Designing a minibinder against a DUF937 protein

A methionine on a target helix, its flexible, oily side chain within reach of two binder helices, is the landmark of this site. The target is a DUF937 domain-containing protein from Nonomuraea, and the binder is a helical minibinder of 70 residues. All structures and binding effects described here are predicted by computation, and none has been measured.

Target sequence: MPRSRPGNVSRDSDRGTVLTLNDELLTQLGDSGVDQIAGMLGTDPATARKVVEAVAGTVLGGMARNAEHPDGAEALRAALDVHVDTDPFNGDVASLTRDGHSILGHVLGGQGTERAAAGLSQLACVSPGTIMKLLPLIAPMVMSLLANRVTKAHMDASALAVHLRREHDALPGALGGLLDGLLGGIFGGAVPPQGGPYDPADRQPARGAPNHDW

Starting binder: SRRRRMRRRLRRMRRLIERVAKRNSKISERELRFFLILFRVFFADEADDEEVKDFKRWLASKIEKIERND

The predicted pose of the binder on its target:
Amino acid sequence: MPRSRPGNVSRDSDRGTVLTLNDELLTQLGDSGVDQIAGMLGTDPATARKVVEAVAGTVLGGMARNAEHPDGAEALRAALDVHVDTDPFNGDVASLTRDGHSILGHVLGGQGTERAAAGLSQLACVSPGTIMKLLPLIAPMVMSLLANRVTKAHMDASALAVHLRREHDALPGALGGLLDGLLGGIFGGAVPPQGGPYDPADRQPARGAPNHDW
Amino acid sequence: SRRRRMRRRLRRMRRLIERVAKRNSKISERELRFFLILFRVFFADEADDEEVKDFKRWLASKIEKIERND
């Protein structure tokens, strides 16, 4: 007979459900943070929440793709050490946005941030310029939250890769599918052969389908 | 119309801060710091506008007042 209490029904489990990193981000912003973003976007809070979810999901998805390869997972795991116990809101704005652009460059590649902003703009019906302002704000927050989880759980690079895959798979189904398409477009020219390790020697040109050296 | 859109954003931001403060009787230092971050990032292109500068000073005085009372 399993040890169970009559009150262990799903109602309490729903409120005690382990938060995804995206949900934790929204919780840390709170209703006030979401309202502030909505005010800046000129939207309602529900739309602002969806925009934050999409922006954070893109960052997480890029991290997950980088971590599919052991070298990428090791590099990300090492980069997280400088974000442990940081509060992005306690630094100046220039340092925050500089850190955010650095994170985005490593996570999405040289042109990946602009491509992400264009795709998110279409998905969220918000201008690309507005997304370009949100991305470098959200990225350090995601890094800080992830760094604290990794440290508390004593994750090595391999465990981090598994965790990122779970976080990406936990996105709401419609959002997850749309972000997979966006990330596939960002990483399409640099995707390694199927079944092989990721090759960090990336494509250099910002060309479309044609290979650089054809 | 670009200036009218900017003024609408400023009014929306002021109303939002006032609504948060009224609802909770006080706005937290973290909420105000986030307001300042968003403001600086989203209004960077209008930083020389007098209404933007006035709002920045107003917001900074609110943060300073809270920091003194901690």
């Amino acid at each position: 007979m399993p040890r169970s209490r009559p009150g262990n029904v799903s109602r309490d489990s729903d409120r005690g459900t382990v938060l995804t990193l995206n949900d934790e981000l929204l919780t840390q912003l709170g209703d006030s943070g979401v309202d502030q973003i909505a005010g800046m976007l000129g939207t309602d809070p529900a739309t602002a929440r969806k925009v934050v979810e999409a922006v954070a999901g893109t960052v997480l998805g890029g991290m997950a793709r980088n971590a599919e390869h052991p070298d990428g997972a090791e590099a990300l795991r090492a980069a997280l050490d400088v974000h442990v116990d940081t509060d992005p809101f306690n630094g100046d704005v220039a340092s925050l946005t500089r850190d955010g652009h650095s994170i985005l460059g490593h996570v999405l590649g040289g042109q990946g941030t602009e491509r992400a902003a264009a795709g998110l703009s279409q998905l969220a019906c918000v201008s690309p310029g507005t997304i370009m302002k949100l991305l470098p704000l959200i990225a350090p927050m995601v890094m800080s939250l992830l760094a604290n989880r990794v440290t508390k759980a004593h994750m090595d690079a391999s465990a981090l890769a598994v965790h990122l895959r779970r976080e990406h798979d936990a996105l709401p189904g419609a959002l997850g599918g749309l972000l997979d398409g966006l990330l596939g477009g960002i990483f399409g020219g640099a995707v390694p052969p199927q079944g092989g390790p990721y090759d960090p020697a990336d494509r250099q040109p910002a060309r479309g389908a044609p290979n650089h050296d054809w | 119309s670009r200036r009218r859109r900017m003024r609408r954003r400023l009014r929306r931001m002021r109303r939002l801060i006032e609504r948060v403060a009224k609802r909770n009787s006080k706005i937290s230092e973290r909420e105000l710091r986030f307001f300042l971050i968003l403001f600086r990032v989203f209004f960077a292109d209008e930083a020389d506008d007098e209404e933007v500068k006035d709002f920045k000073r107003w917001l900074a005085s609110k943060i300073e007042k809270i920091e003194r009372n901690d």

That methionine is target M40. Binder helix 1 lies along target D35, Q36, G39, M40 and G42, while helix 2 covers part of the same stretch and extends to target F89, V93, K133 and L137. Each trial makes substitutions in the best binder so far, called the parent.

Trial 1 is F42→W. On helix 2, binder F42 rests against target M40, T130, K133 and L134 and has a backbone hydrogen bond to K133. In this variant, predicted recognition of the target is poorer. No reliable bound structure emerges, so we can only infer that the larger ring fits badly. The parent stays.

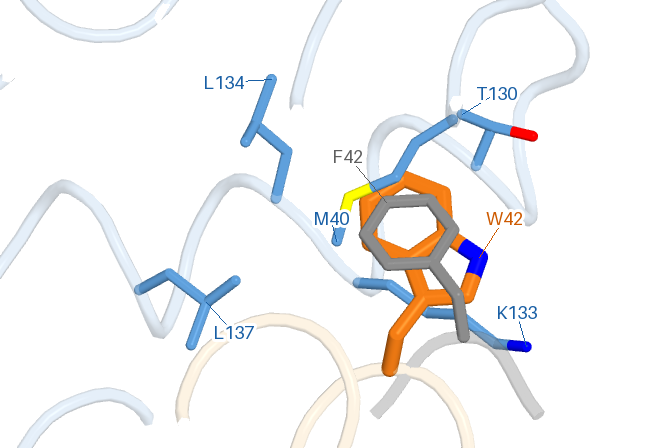
F42→W beside target M40, T130, K133, L134 and L137, with the old side chain gray, the new one orange and target residues blue. Each close-up shows one of several predicted models, with close polar atoms joined by dashes; the discussion ignores those that don't recur across predictions.

Trial 2, R33→L, replaces a helix 2 arginine that only grazes target F89 and N90. The computed binding affinity declines, and the substitution is dropped. The variant cannot be placed on the target with confidence, and the arginine's faint contacts do not explain the loss.

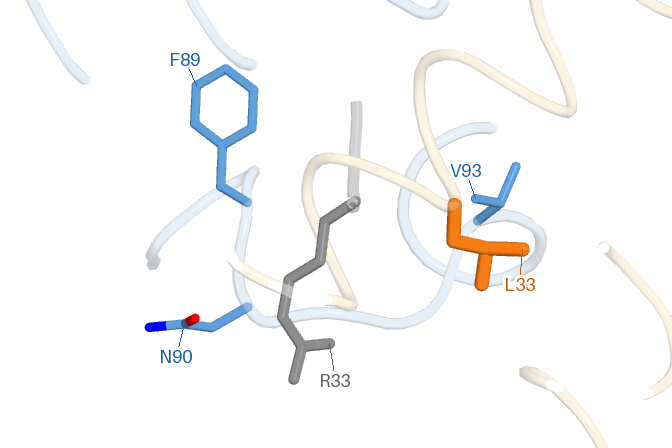
R33→L near target F89, N90 and V93.

Trial 3 is F35→Q, at a helix 2 residue that lies against target Q36 and makes a backbone hydrogen bond to it. The binder's modelled hold on the target is weaker, so F35 stays. The new arrangement is uncertain, but a polar amide probably cannot replace the ring's broad packing surface.

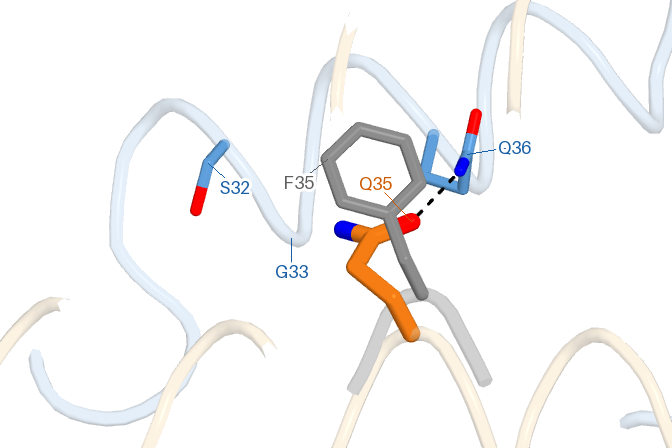
F35→Q with target S32, G33 and Q36.

Trial 4, L16→T, moves to helix 1, where the leucine touches target D35 and Q36. If you make this substitution, predicted binding goes up. Threonine keeps both neighbors. Binder R12 gains a hydrogen bond to the backbone of target T43, and the backbone hydrogen bond with target Q36 passes from binder F35 to M13. A small polar side chain may suit this polar patch better. The variant becomes the parent.

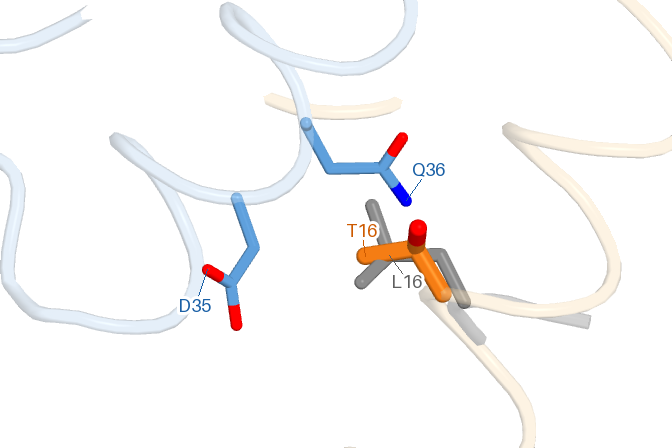
L16→T with target D35 and Q36.

Trial 5 is I17→M, at a helix 1 residue that just brushes target Q36. Recognition of the target is predicted to be better, and M17 is carried forward. The methionine has no lasting target contact, so its effect is probably indirect. Binder R23 gains a salt bridge to target D35, and binder R12 trades the backbone of target T43 for that of G39, although binder R9 now approaches the like charge of target K133.

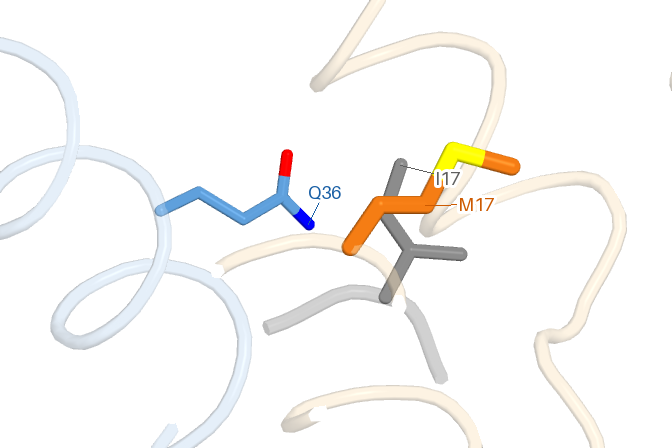
I17→M near target Q36.

Trial 6 is R12→Y + E31→Y. Binder R12 hydrogen-bonds to the backbone of target G39 and M40 and touches G39 and G42, while binder E31, on helix 2, hydrogen-bonds to target S32 and Q36. The predicted affinity declines sharply, and the parent stays. Y12 keeps only its packing against target G39, Y31 touches target S32 and hydrogen-bonds to Q36, and the salt bridge from binder R23 disappears. Lost polar interactions are a likely cause, but neither substitution can be blamed alone.

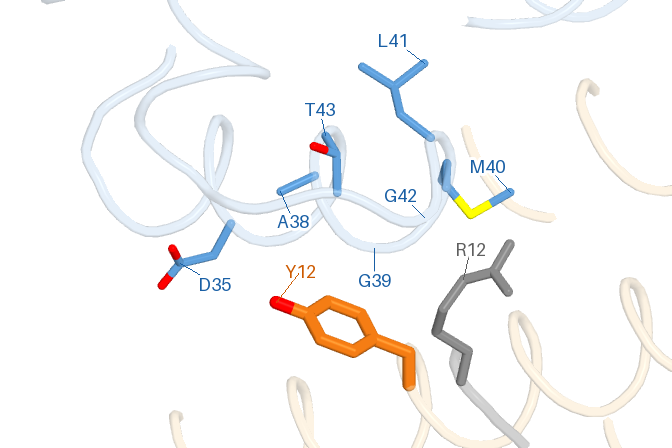
R12→Y with target D35 and the stretch from A38 to T43.

Trial 7, M13→L, changes a helix 1 residue resting on target M40. The binder's computed hold is stronger, making this the new parent. Leucine touches both G39 and M40 of the target. Binder F35 now reaches target M40, binder F42 reaches target L41, and binder R23 adds a salt bridge to target D31. Binder R9 also leaves target K133. The compact, branched side chain may let both helices settle more snugly.

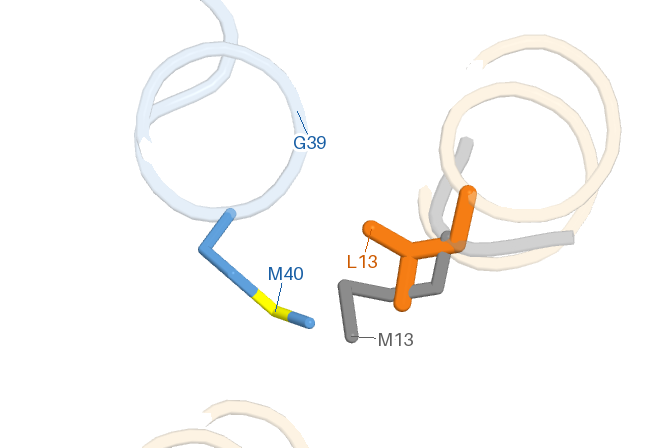
M13→L with target G39 and M40.

Trial 8 is F35→G, removing a ring that now lies across target Q36 and M40. If you make this change, expected binding goes down steeply, so the parent is kept. Glycine retains only the backbone hydrogen bond to target Q36, and helix 1 contacts shift. Together with the glutamine result, this suggests that the position needs nonpolar bulk.

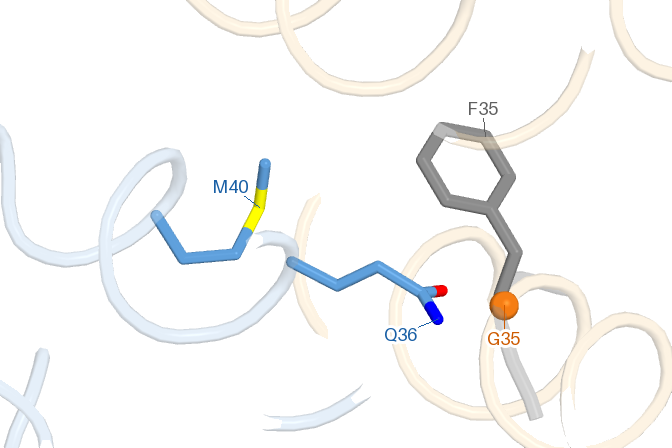
F35→G with target Q36 and M40.

Trial 9 is F42→A. In this parent the ring sits among target M40, L41, K133 and L134. Predicted recognition is far poorer, and F42 stays. No dependable complex is found, and a methyl group is presumably too small to bridge these two target helices.

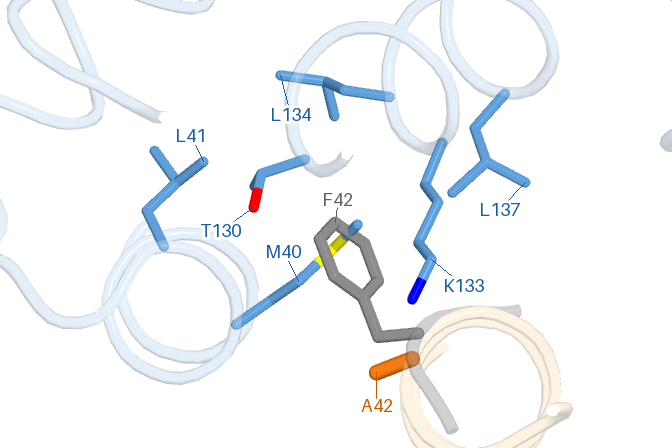
F42→A among target M40, L41, T130, K133, L134 and L137.

Trial 10 is F34→L + F42→M. Binder F34, on helix 2, contacts target L29, G33, Q36, I37 and F89, and binder F42 has the neighbors just described. The modelled affinity declines greatly, and the pair is discarded. How this variant would sit is unclear. Both replacements are hydrophobic, which hints that ring shape matters too, though their effects cannot be separated.

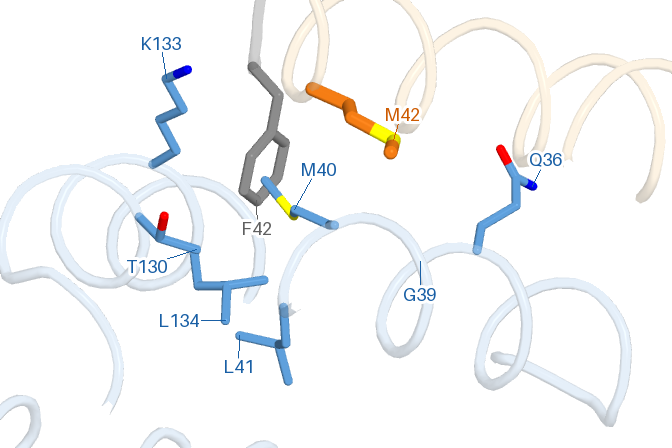
F42→M with target residues including M40, L41, K133 and L134.

Trial 11 is V41→I + K65→E. Binder V41, on helix 2, touches target K133 and L137, while binder K65, on helix 3, has no stable target contact. The binder's predicted hold is essentially unchanged, so the parent stays. Isoleucine adds a contact with target V93, and E65 remains off the interface. An extra contact evidently need not improve a design.

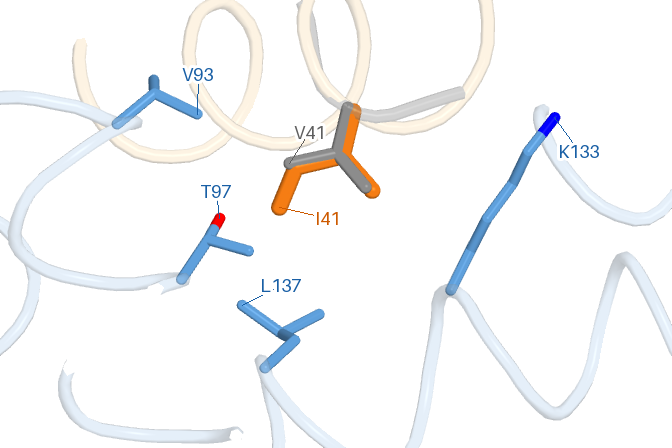
V41→I with target V93, T97, K133 and L137.

Trial 12 is V20→I + K56→E. Binder V20, on helix 1, touches target S32, and binder K56, on helix 3, makes no persistent contact. If you make both substitutions, computed binding goes up, and both enter the parent. I20 spans target S32, D35 and Q36, while E56 stays off the interface. Binder F34 trades target Q36 for M141, and binder R23 loses its bridge to target D31. The wider reach of isoleucine is a plausible cause, but the charge reversal may also contribute.

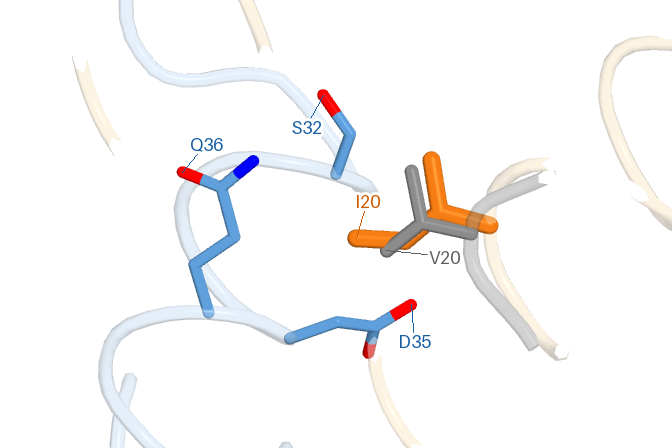
V20→I with target S32, D35 and Q36.

Trial 13 repeats F35→G in the new parent, where the ring still covers target Q36 and M40. Modelled recognition is much poorer, and F35 is retained. Glycine makes a backbone hydrogen bond to target Q36, and binder L13, T16 and M17 close in on that residue, but binder L38 loses target M40. Neighbors apparently cannot make up for the ring.

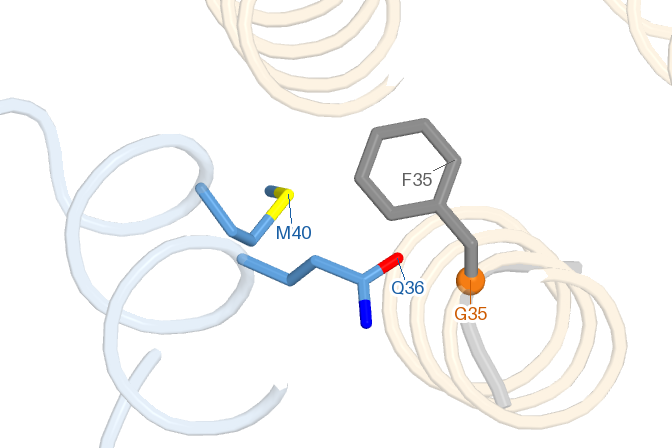
F35→G beside target Q36 and M40.

Trial 14 returns to F42→A, with the ring still lodged among target M40, L41, K133 and L134. The expected affinity declines severely, and the parent stays. Again no trustworthy bound arrangement appears. With tryptophan also unfavorable earlier, the likely reading is that this spot suits a side chain of phenylalanine's size.

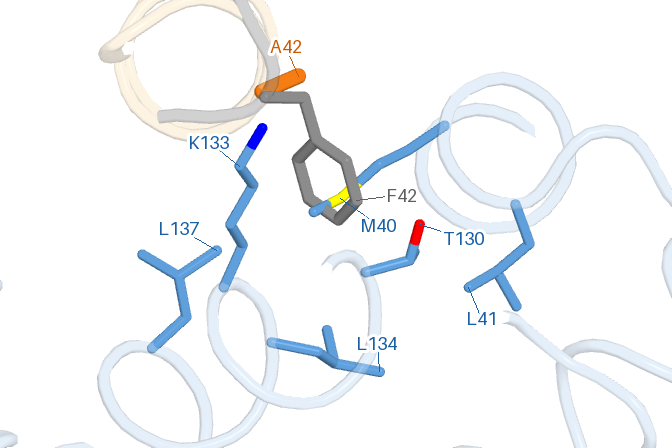
F42→A beside target M40, L41, T130, K133, L134 and L137.

Trial 15 is R40→A, at a helix 2 residue that leans on target V93. The binder's predicted hold is far weaker, so R40 stays. Alanine still touches target V93, and the contacts do not explain the drop. The arginine's charge or length may matter in a less direct way.

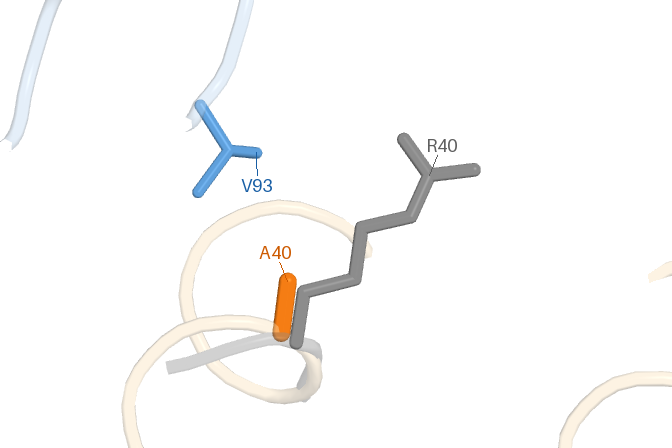
R40→A with target V93.

The best design is therefore the one from trial 12, carrying M13→L + L16→T + I17→M + V20→I + K56→E. It is predicted to bind far better than the start, and its interface is modelled with confidence.

Final binder: SRRRRMRRRLRRLRRTMERIAKRNSKISERELRFFLILFRVFFADEADDEEVKDFERWLASKIEKIERND

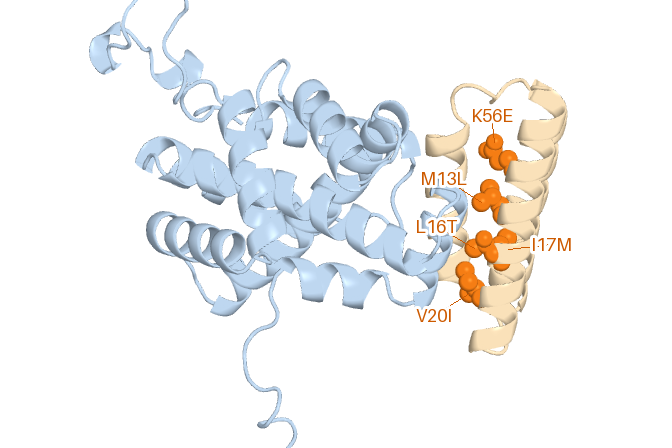
The whole final complex, with the target pale blue, the binder pale orange and side chains that differ from the start as orange spheres.

For this target, the predictions favor a hydrophobic face on binder helix 2. They call for phenylalanine at binder position 42, between target M40, L41, K133 and L134, and at position 35, over target Q36 and M40. Binder F34, changed only in a pair, and the untested I37 and L38 extend this face, while position 41 appears to accept valine or isoleucine. On helix 1 they favor leucine at 13, threonine at 16 and methionine at 17, with isoleucine at 20 tested only alongside E56. Around the edge, binder R23 and R30 form modelled salt bridges with target D35 and D87, respectively.

The same predictions argue against shrinking or enlarging binder F42, taking the ring from F35, or turning both R12 and E31 into tyrosine. They also favor keeping binder R33 and R40, however modest their contacts look.